Nanobody variants against Pseudomonas quinol monooxygenase

The target is quinol monooxygenase from Pseudomonas: MKPVNPRDTSVHLIATVQAKPGKETELLDALAALVDASIAEAGCLQYALHVEPERPGVFVFYEAWQNQAALDEHMASTHFQSFVAISGALIEGTTDIRKLTRIR

The starting nanobody, numbered sequentially along its chain, is: EVQLVESGGGLVQPGRSLTLSCAASGFDFSKYAMGWYRQAPGKQRELVAAILYFYIKYADSVKGRFTISRDNAKNSIYLQMNSLRPEDTALYYCAKNKRPFNLDADPSDMDYWGQGTQVTVSS

Predicted structure:
Amino acid sequence: MKPVNPRDTSVHLIATVQAKPGKETELLDALAALVDASIAEAGCLQYALHVEPERPGVFVFYEAWQNQAALDEHMASTHFQSFVAISGALIEGTTDIRKLTRIR
Amino acid sequence: EVQLVESGGGLVQPGRSLTLSCAASGFDFSKYAMGWYRQAPGKQRELVAAILYFYIKYADSVKGRFTISRDNAKNSIYLQMNSLRPEDTALYYCAKNKRPFNLDADPSDMDYWGQGTQVTVSS
Repeated sequence: MKPVNPRDTSVHLIATVQAKPGKETELLDALAALVDASIAEAGCLQYALHVEPERPGVFVFYEAWQNQAALDEHMASTHFQSFVAISGALIEGTTDIRKLTRIR
Repeated sequence: EVQLVESGGGLVQPGRSLTLSCAASGFDFSKYAMGWYRQAPGKQRELVAAILYFYIKYADSVKGRFTISRDNAKNSIYLQMNSLRPEDTALYYCAKNKRPFNLDADPSDMDYWGQGTQVTVSS
């Protein structure tokens, strides 16, 4: 599969996280703060948080970054690292993540 | 020099548990995804589990039974293997991703590998 444009360096992610029982609101609040800070990053193209309508406490991110360096800066950022520090108390075990290549 | 040293393998009965450990050195550990991979005789090396921060990926065959964890203070990752089955028998490798902050977990995305620790599940 080739990228839409060979010069397109954008990085796309889908990630699913599930709240520990009883931590749904607390996780949502933390994720919302992460979104607000992340969309302000110069390299952020999209950072969208979703809830699955039938599965309360399950959240799905769609993210797009200008390039790998922009994603690296995001993961090194204070707002991301602050979320990482509290995530173990909020997230139930398994987190699904997929890196995607845009083809259209 | 990057070094990855696995431990914790052994011979166990089906249904029992093991914990694997991997001690890492020689790189900025917290920036890199780490993973457990396994290779059974005559098979290709396959992903078992990978971790970077709170992002975790499991092979479908181990979901619900195996848990990967990470301790940046000890430069270590772990694999808790519960409800072991004979098909889990393999040489288990610890691996480091080629690039910092990279979430891809295919074996070709890894640049350093440990020597492996044998897990044998015998009925």

All structures and outcomes here come from computation, and none has been measured in the laboratory.

What does Y58F do in the binder's CDR2, where the tyrosine rests against T94 on a target strand? Predicted affinity is essentially unchanged, and the starting design remains the running best. The phenylalanine touches T94 too, which suggests that the hydroxyl contributes little.

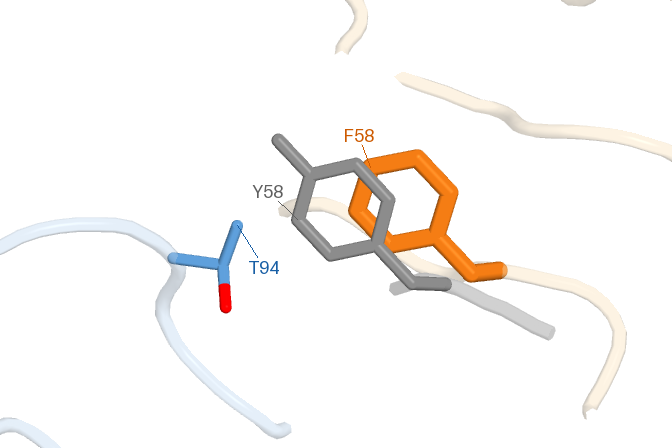
Y58F beside target T94, with the old side chain in gray, the new one in orange and the target in blue. In every panel, a dashed line is a polar contact in that particular model; a bond that most other predictions lack is treated as absent in the text.

How does the binder respond to D104G, which removes a CDR3 aspartate that forms a salt bridge with target K99? Predicted binding stays about the same, so the mutation is not kept. Glycine makes no lasting contact, and binder L103 loses target L13 and I97, while binder L52 and I56 pick up target M75 and T94, respectively. These shifts may offset one another.

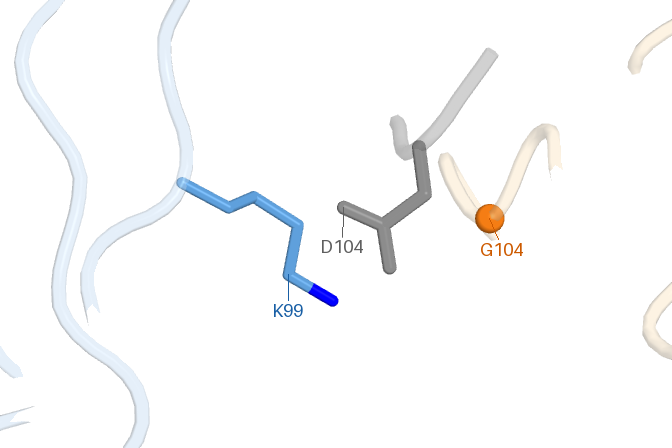
D104G in CDR3, shown with target K99.

Binder Y53, in CDR2, lies against the target's helical residues M75, F80 and V84, so what follows from Y53M? The predicted effect is neutral, and the running best stands. Methionine reaches the same residues, so a flexible nonpolar chain seems able to stand in for tyrosine on this patch.

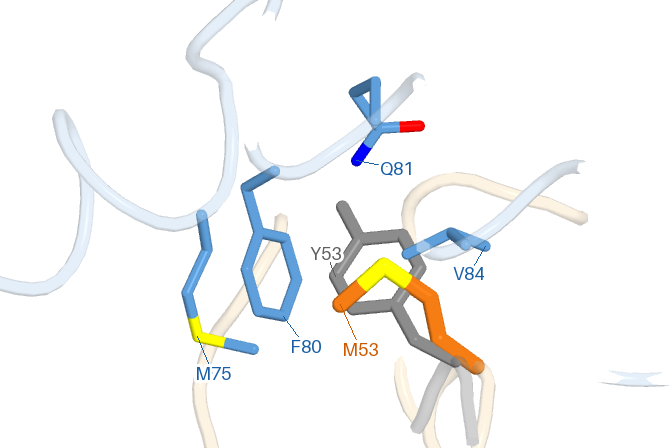
Y53M with target M75, F80, Q81 and V84.

What about Y53F, which takes only the hydroxyl off the ring that meets target M75, F80 and V84? Predicted affinity rises, and this variant becomes the running best. F53 keeps those contacts and adds target Q81 in this model. A plausible reading is that the patch prefers a side chain both aromatic and wholly nonpolar, and tyrosine and methionine each offer just one of those qualities.

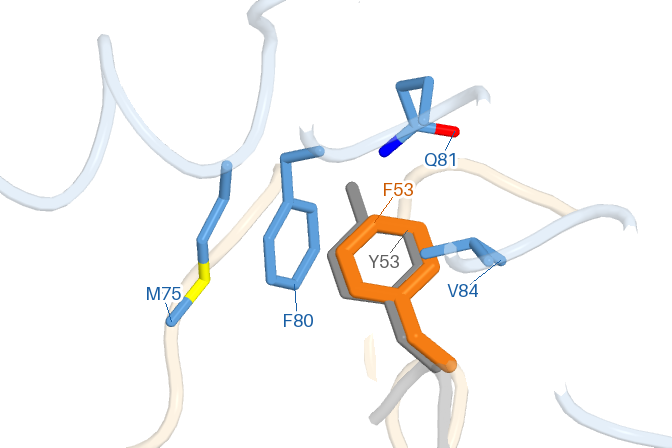
Y53F with target M75, F80, Q81 and V84.

With F53 in place, what comes of K57E, a charge reversal at a CDR2 lysine that has no stable contact with the target? The result is a predicted gain, and E57 is carried forward. The glutamate only grazes target I97 and K99, but binder F54 gains a hydrogen bond between its backbone and that of target T95, and binder N102 gains one to target D72. A few nonpolar contacts are lost elsewhere. The likely benefit is having a negative charge, in place of a positive one, near target K99.

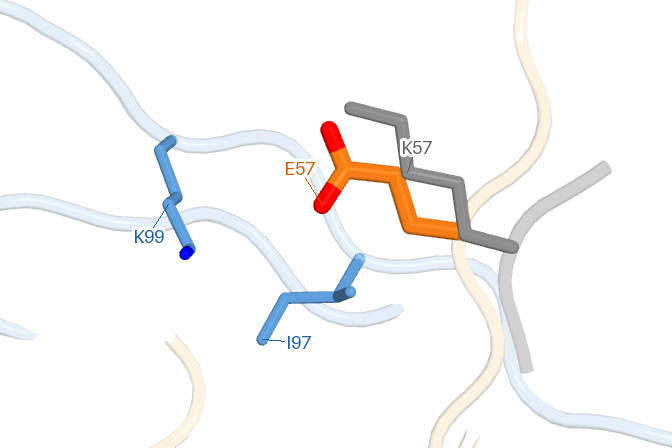
K57E shown with target I97 and K99.

What happens with F53Y+N102S, when binder F53 sits against target M75, F80 and V84, and N102 in CDR3 hydrogen-bonds to target D72? Predicted binding is much weaker, and neither mutation is kept. Y53 retains the nonpolar contacts and adds a hydrogen bond to target Q81, while the shorter S102 scarcely reaches target Q68 and D72. Tyrosine has already proved less favorable than phenylalanine in the predictions, and losing the D72 bond probably adds to the cost, but this trial cannot apportion the loss.

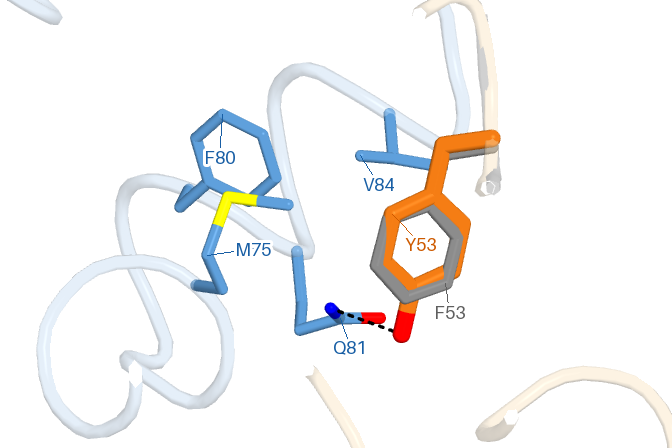
The F53Y mutation of the pair, with target M75, F80, Q81 and V84.

In CDR2, binder F54 nestles among target F80, F83, V84, I91 and T95, with a backbone hydrogen bond to T95, so how does F54I fare? Predicted affinity holds level, and the running best keeps F54. Isoleucine retains F83, I91, T95 and the backbone pairing but gives up F80 and V84, while binder E57 forms a salt bridge with target K99. A bulky aliphatic side chain appears adequate here, perhaps helped by that bridge.

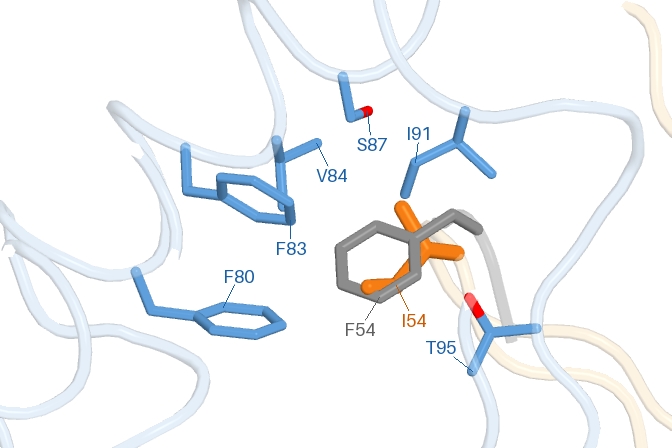
F54I among target F80, F83, V84, S87, I91 and T95.

What is the effect of F101H, at a CDR3 ring that leans on M75 and A76 of a target helix? There is no appreciable predicted change, and F101 stays. Histidine touches the same residues, suggesting that a flat ring can serve here even when it is more polar.

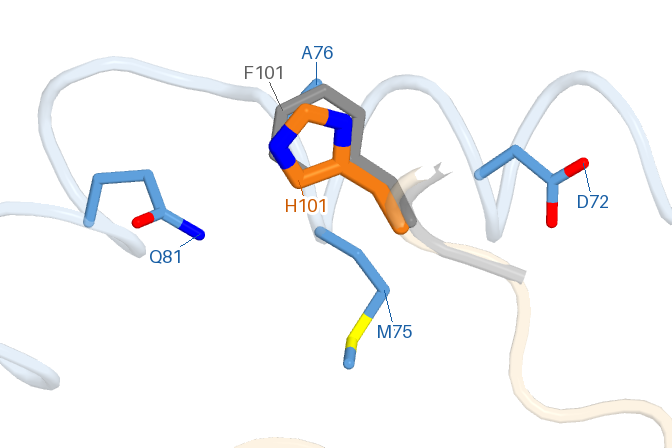
F101H with target D72, M75, A76 and Q81.

Binder N102 touches target D72 and hydrogen-bonds to it, so what does N102Y bring? Predicted affinity falls, and the running best is unchanged. The tyrosine lies against target Q68 instead, and binder L103 gains contact with target I97. These contacts apparently do not make up for a small amide placed to donate a hydrogen bond to the D72 carboxylate.

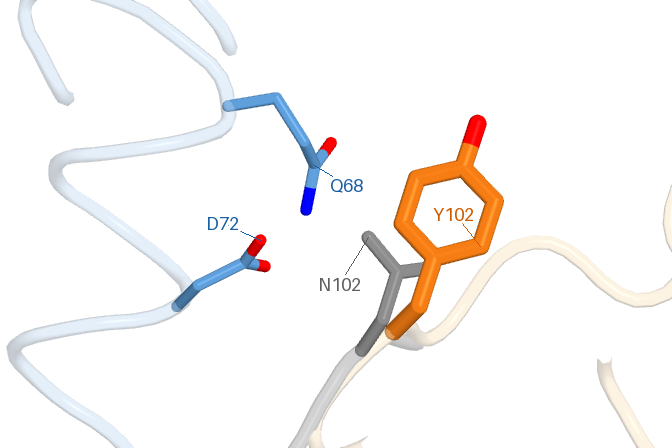
N102Y with target Q68 and D72.

How does F101M compare, putting a flexible chain where the binder's ring meets target M75 and A76? It gives a large predicted loss and is dropped. Methionine keeps only A76. The hydrogen bond from binder N102 to target D72 also disappears, as do the backbone pairing of binder F54 and the contact of binder Y55 with target T95. Since histidine is tolerated, ring shape may matter more than hydrophobicity in holding this region in place.

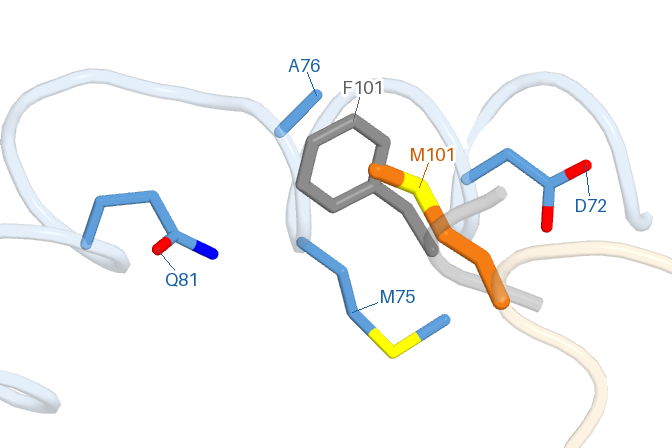
F101M with target D72, M75, A76 and Q81.

What if F54S places a small polar residue where the binder's phenylalanine contacts target F80, F83, V84, I91 and T95? The predicted effect is strongly negative, so F54 remains. The model cannot place this variant reliably on the target, leaving no new contacts to describe. Serine presumably lacks the nonpolar bulk that both phenylalanine and isoleucine bring to this pocket.

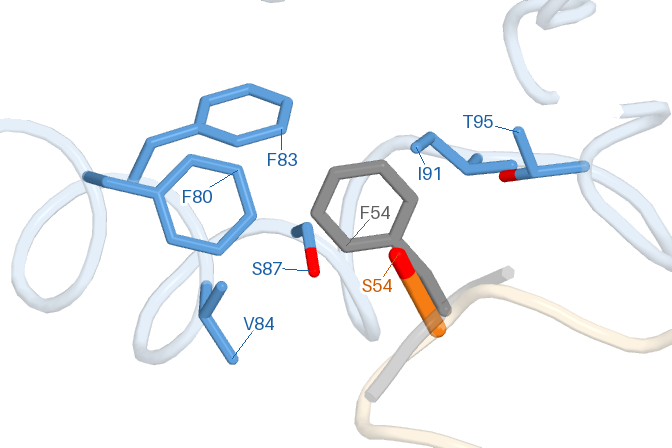
F54S shown with target F80, F83, V84, S87, I91 and T95.

Where does F53S+D104Y lead, changing both the binder ring against target M75, F80 and V84 and the aspartate paired with target K99? Predicted affinity is far lower, and the pair is set aside. No dependable bound arrangement emerges. Stripping the ring from a hydrophobic patch is a plausible cause, although the bulky tyrosine at binder position 104 could also contribute.

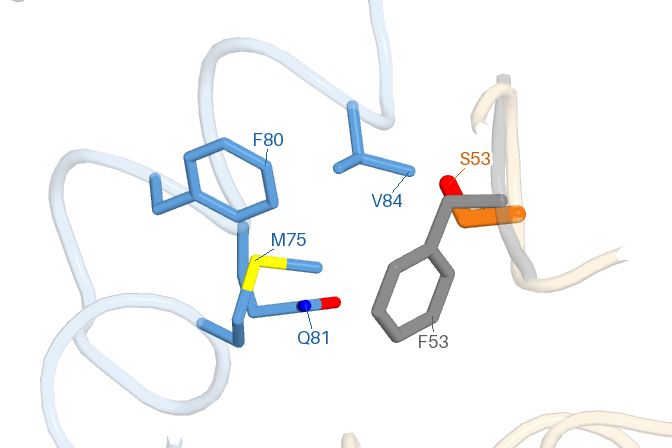
F53S, with the variant laid onto the earlier design's pose, beside target M75, F80, Q81 and V84.

What does D104G do now that the binder carries F53 and E57, with D104 still salt-bridged to target K99? This time predicted binding is stronger, and G104 joins the running best. Glycine hardly touches K99, and binder E57 takes over the salt bridge. The two acids may have been competing for one lysine, whereas in the earlier, neutral trial there was no E57 to step in. The value of a mutation can depend on the residues around it.

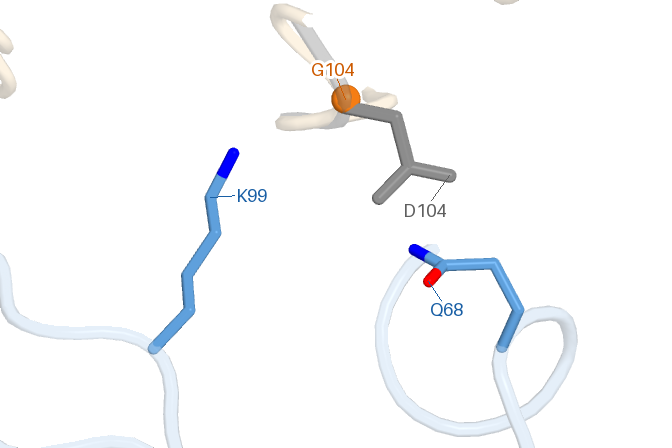
D104G with target Q68 and K99.

What results from I56T+R99K, given that binder I56 in CDR2 touches target T94 and pairs with the backbone of T95, while binder R99 in CDR3 has a salt bridge to target D72? The predicted effect is positive, and both mutations are carried forward. T56 keeps the old contacts, hydrogen-bonds to T94 and extends the backbone pairing to target I97. The binder's new K99 only brushes D72, and binder K63 no longer sits near the like charge of target R98. Threonine favors strands and offers a hydroxyl, which may explain the gain, but neither mutation is tried alone.

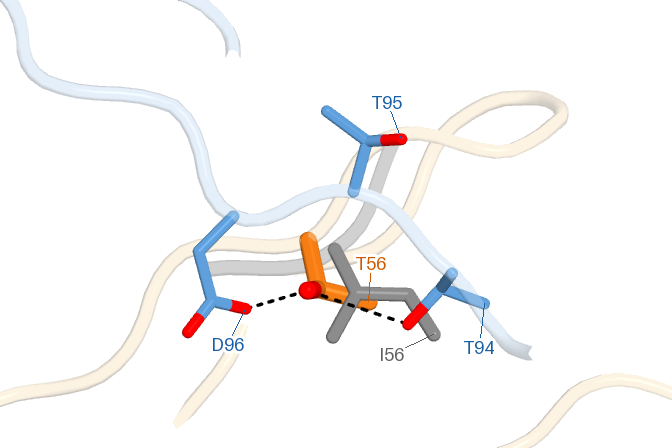
The I56T mutation of the pair, with target T94, T95 and D96.

How does F54V+F101R play out, with binder F54 set among target F80, F83, V84, I91 and T95, and binder F101 against target M75, A76 and Q81? Predicted affinity falls sharply, and the running best keeps both rings. Valine preserves the backbone pairing but touches only V84 and T95, and arginine touches only A76. Binder N102 also loses some contact with target D72. Thinner nonpolar coverage at both sites is the likely reason, though their shares cannot be separated.

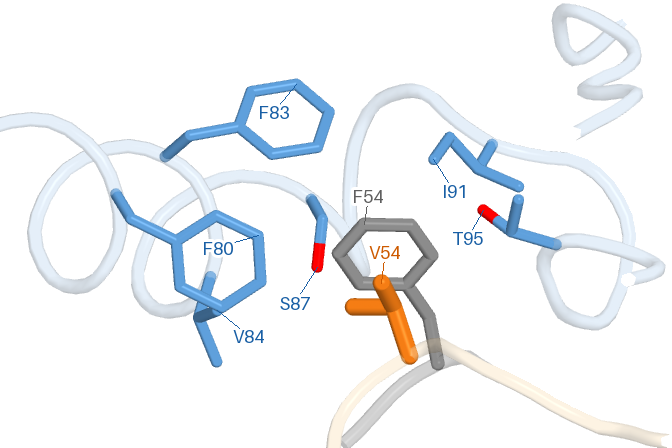
The F54V mutation of the pair, with target F80, F83, V84, S87, I91 and T95.

What does L103I+D106E change in CDR3, where L103 contacts target M75 and I97 and makes a backbone hydrogen bond to target K99, and D106 has no consistent partner? Predicted binding is about as strong as before, so neither mutation is adopted. I103 keeps M75 and the hydrogen bond and trades contact with I97 for K99, while E106 stays unengaged. Binder L52 and F53 both lose target M75, and the contacts do not explain why this carries no evident cost.

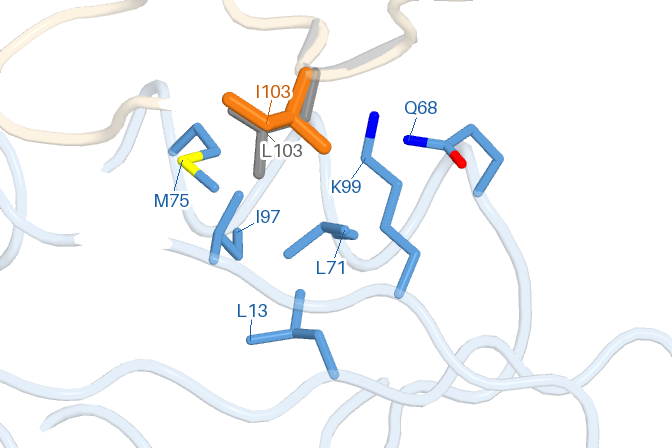
The L103I mutation of the pair, with target L13, Q68, L71, M75, I97 and K99.

The best design overall carries Y53F+I56T+K57E+R99K+D104G. Its predicted binding is much stronger than that of the starting nanobody, and its interface is modelled with confidence.

Its sequence is: EVQLVESGGGLVQPGRSLTLSCAASGFDFSKYAMGWYRQAPGKQRELVAAILFFYTEYADSVKGRFTISRDNAKNSIYLQMNSLRPEDTALYYCAKNKKPFNLGADPSDMDYWGQGTQVTVSS

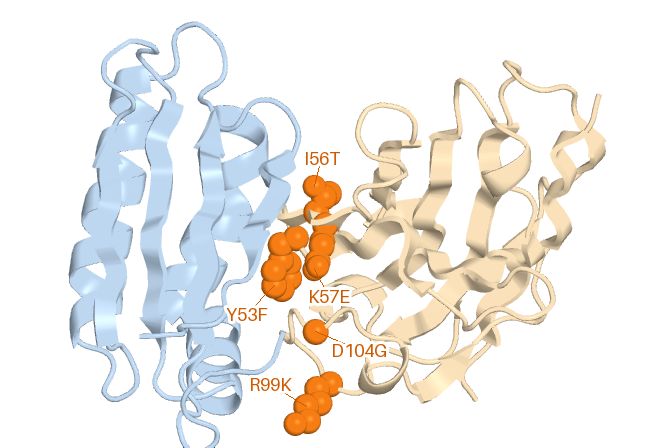
The whole final complex, with the target in pale blue, the binder in pale orange and the side chains that differ from the start as orange spheres.

Against this target, the predictions favor a binder that covers the nonpolar surface around target M75, F80, F83, V84 and I91. Binder positions 52 to 55, 101 and 103 carry that contact. Phenylalanine does best among the residues tried at 53. Position 54 suits a large hydrophobic residue, phenylalanine or isoleucine, position 101 a ring, phenylalanine or histidine, and position 103 leucine or isoleucine. L52 and Y55 take part but are never varied.

Around that core, the predictions favor CDR2 backbone pairing with the target strand at T95 and I97, with threonine at binder position 56, tried only alongside lysine at 99. They also favor binder N102 bonding to target D72, and binder E57 facing target K99, with glycine at binder position 104 once E57 is present. The single changes to avoid in the binder are serine at 54, methionine at 101, tyrosine at 102 and a return to lysine at 57. The pairs F53Y+N102S, F53S+D104Y and F54V+F101R are also best avoided, since each brings a large predicted loss.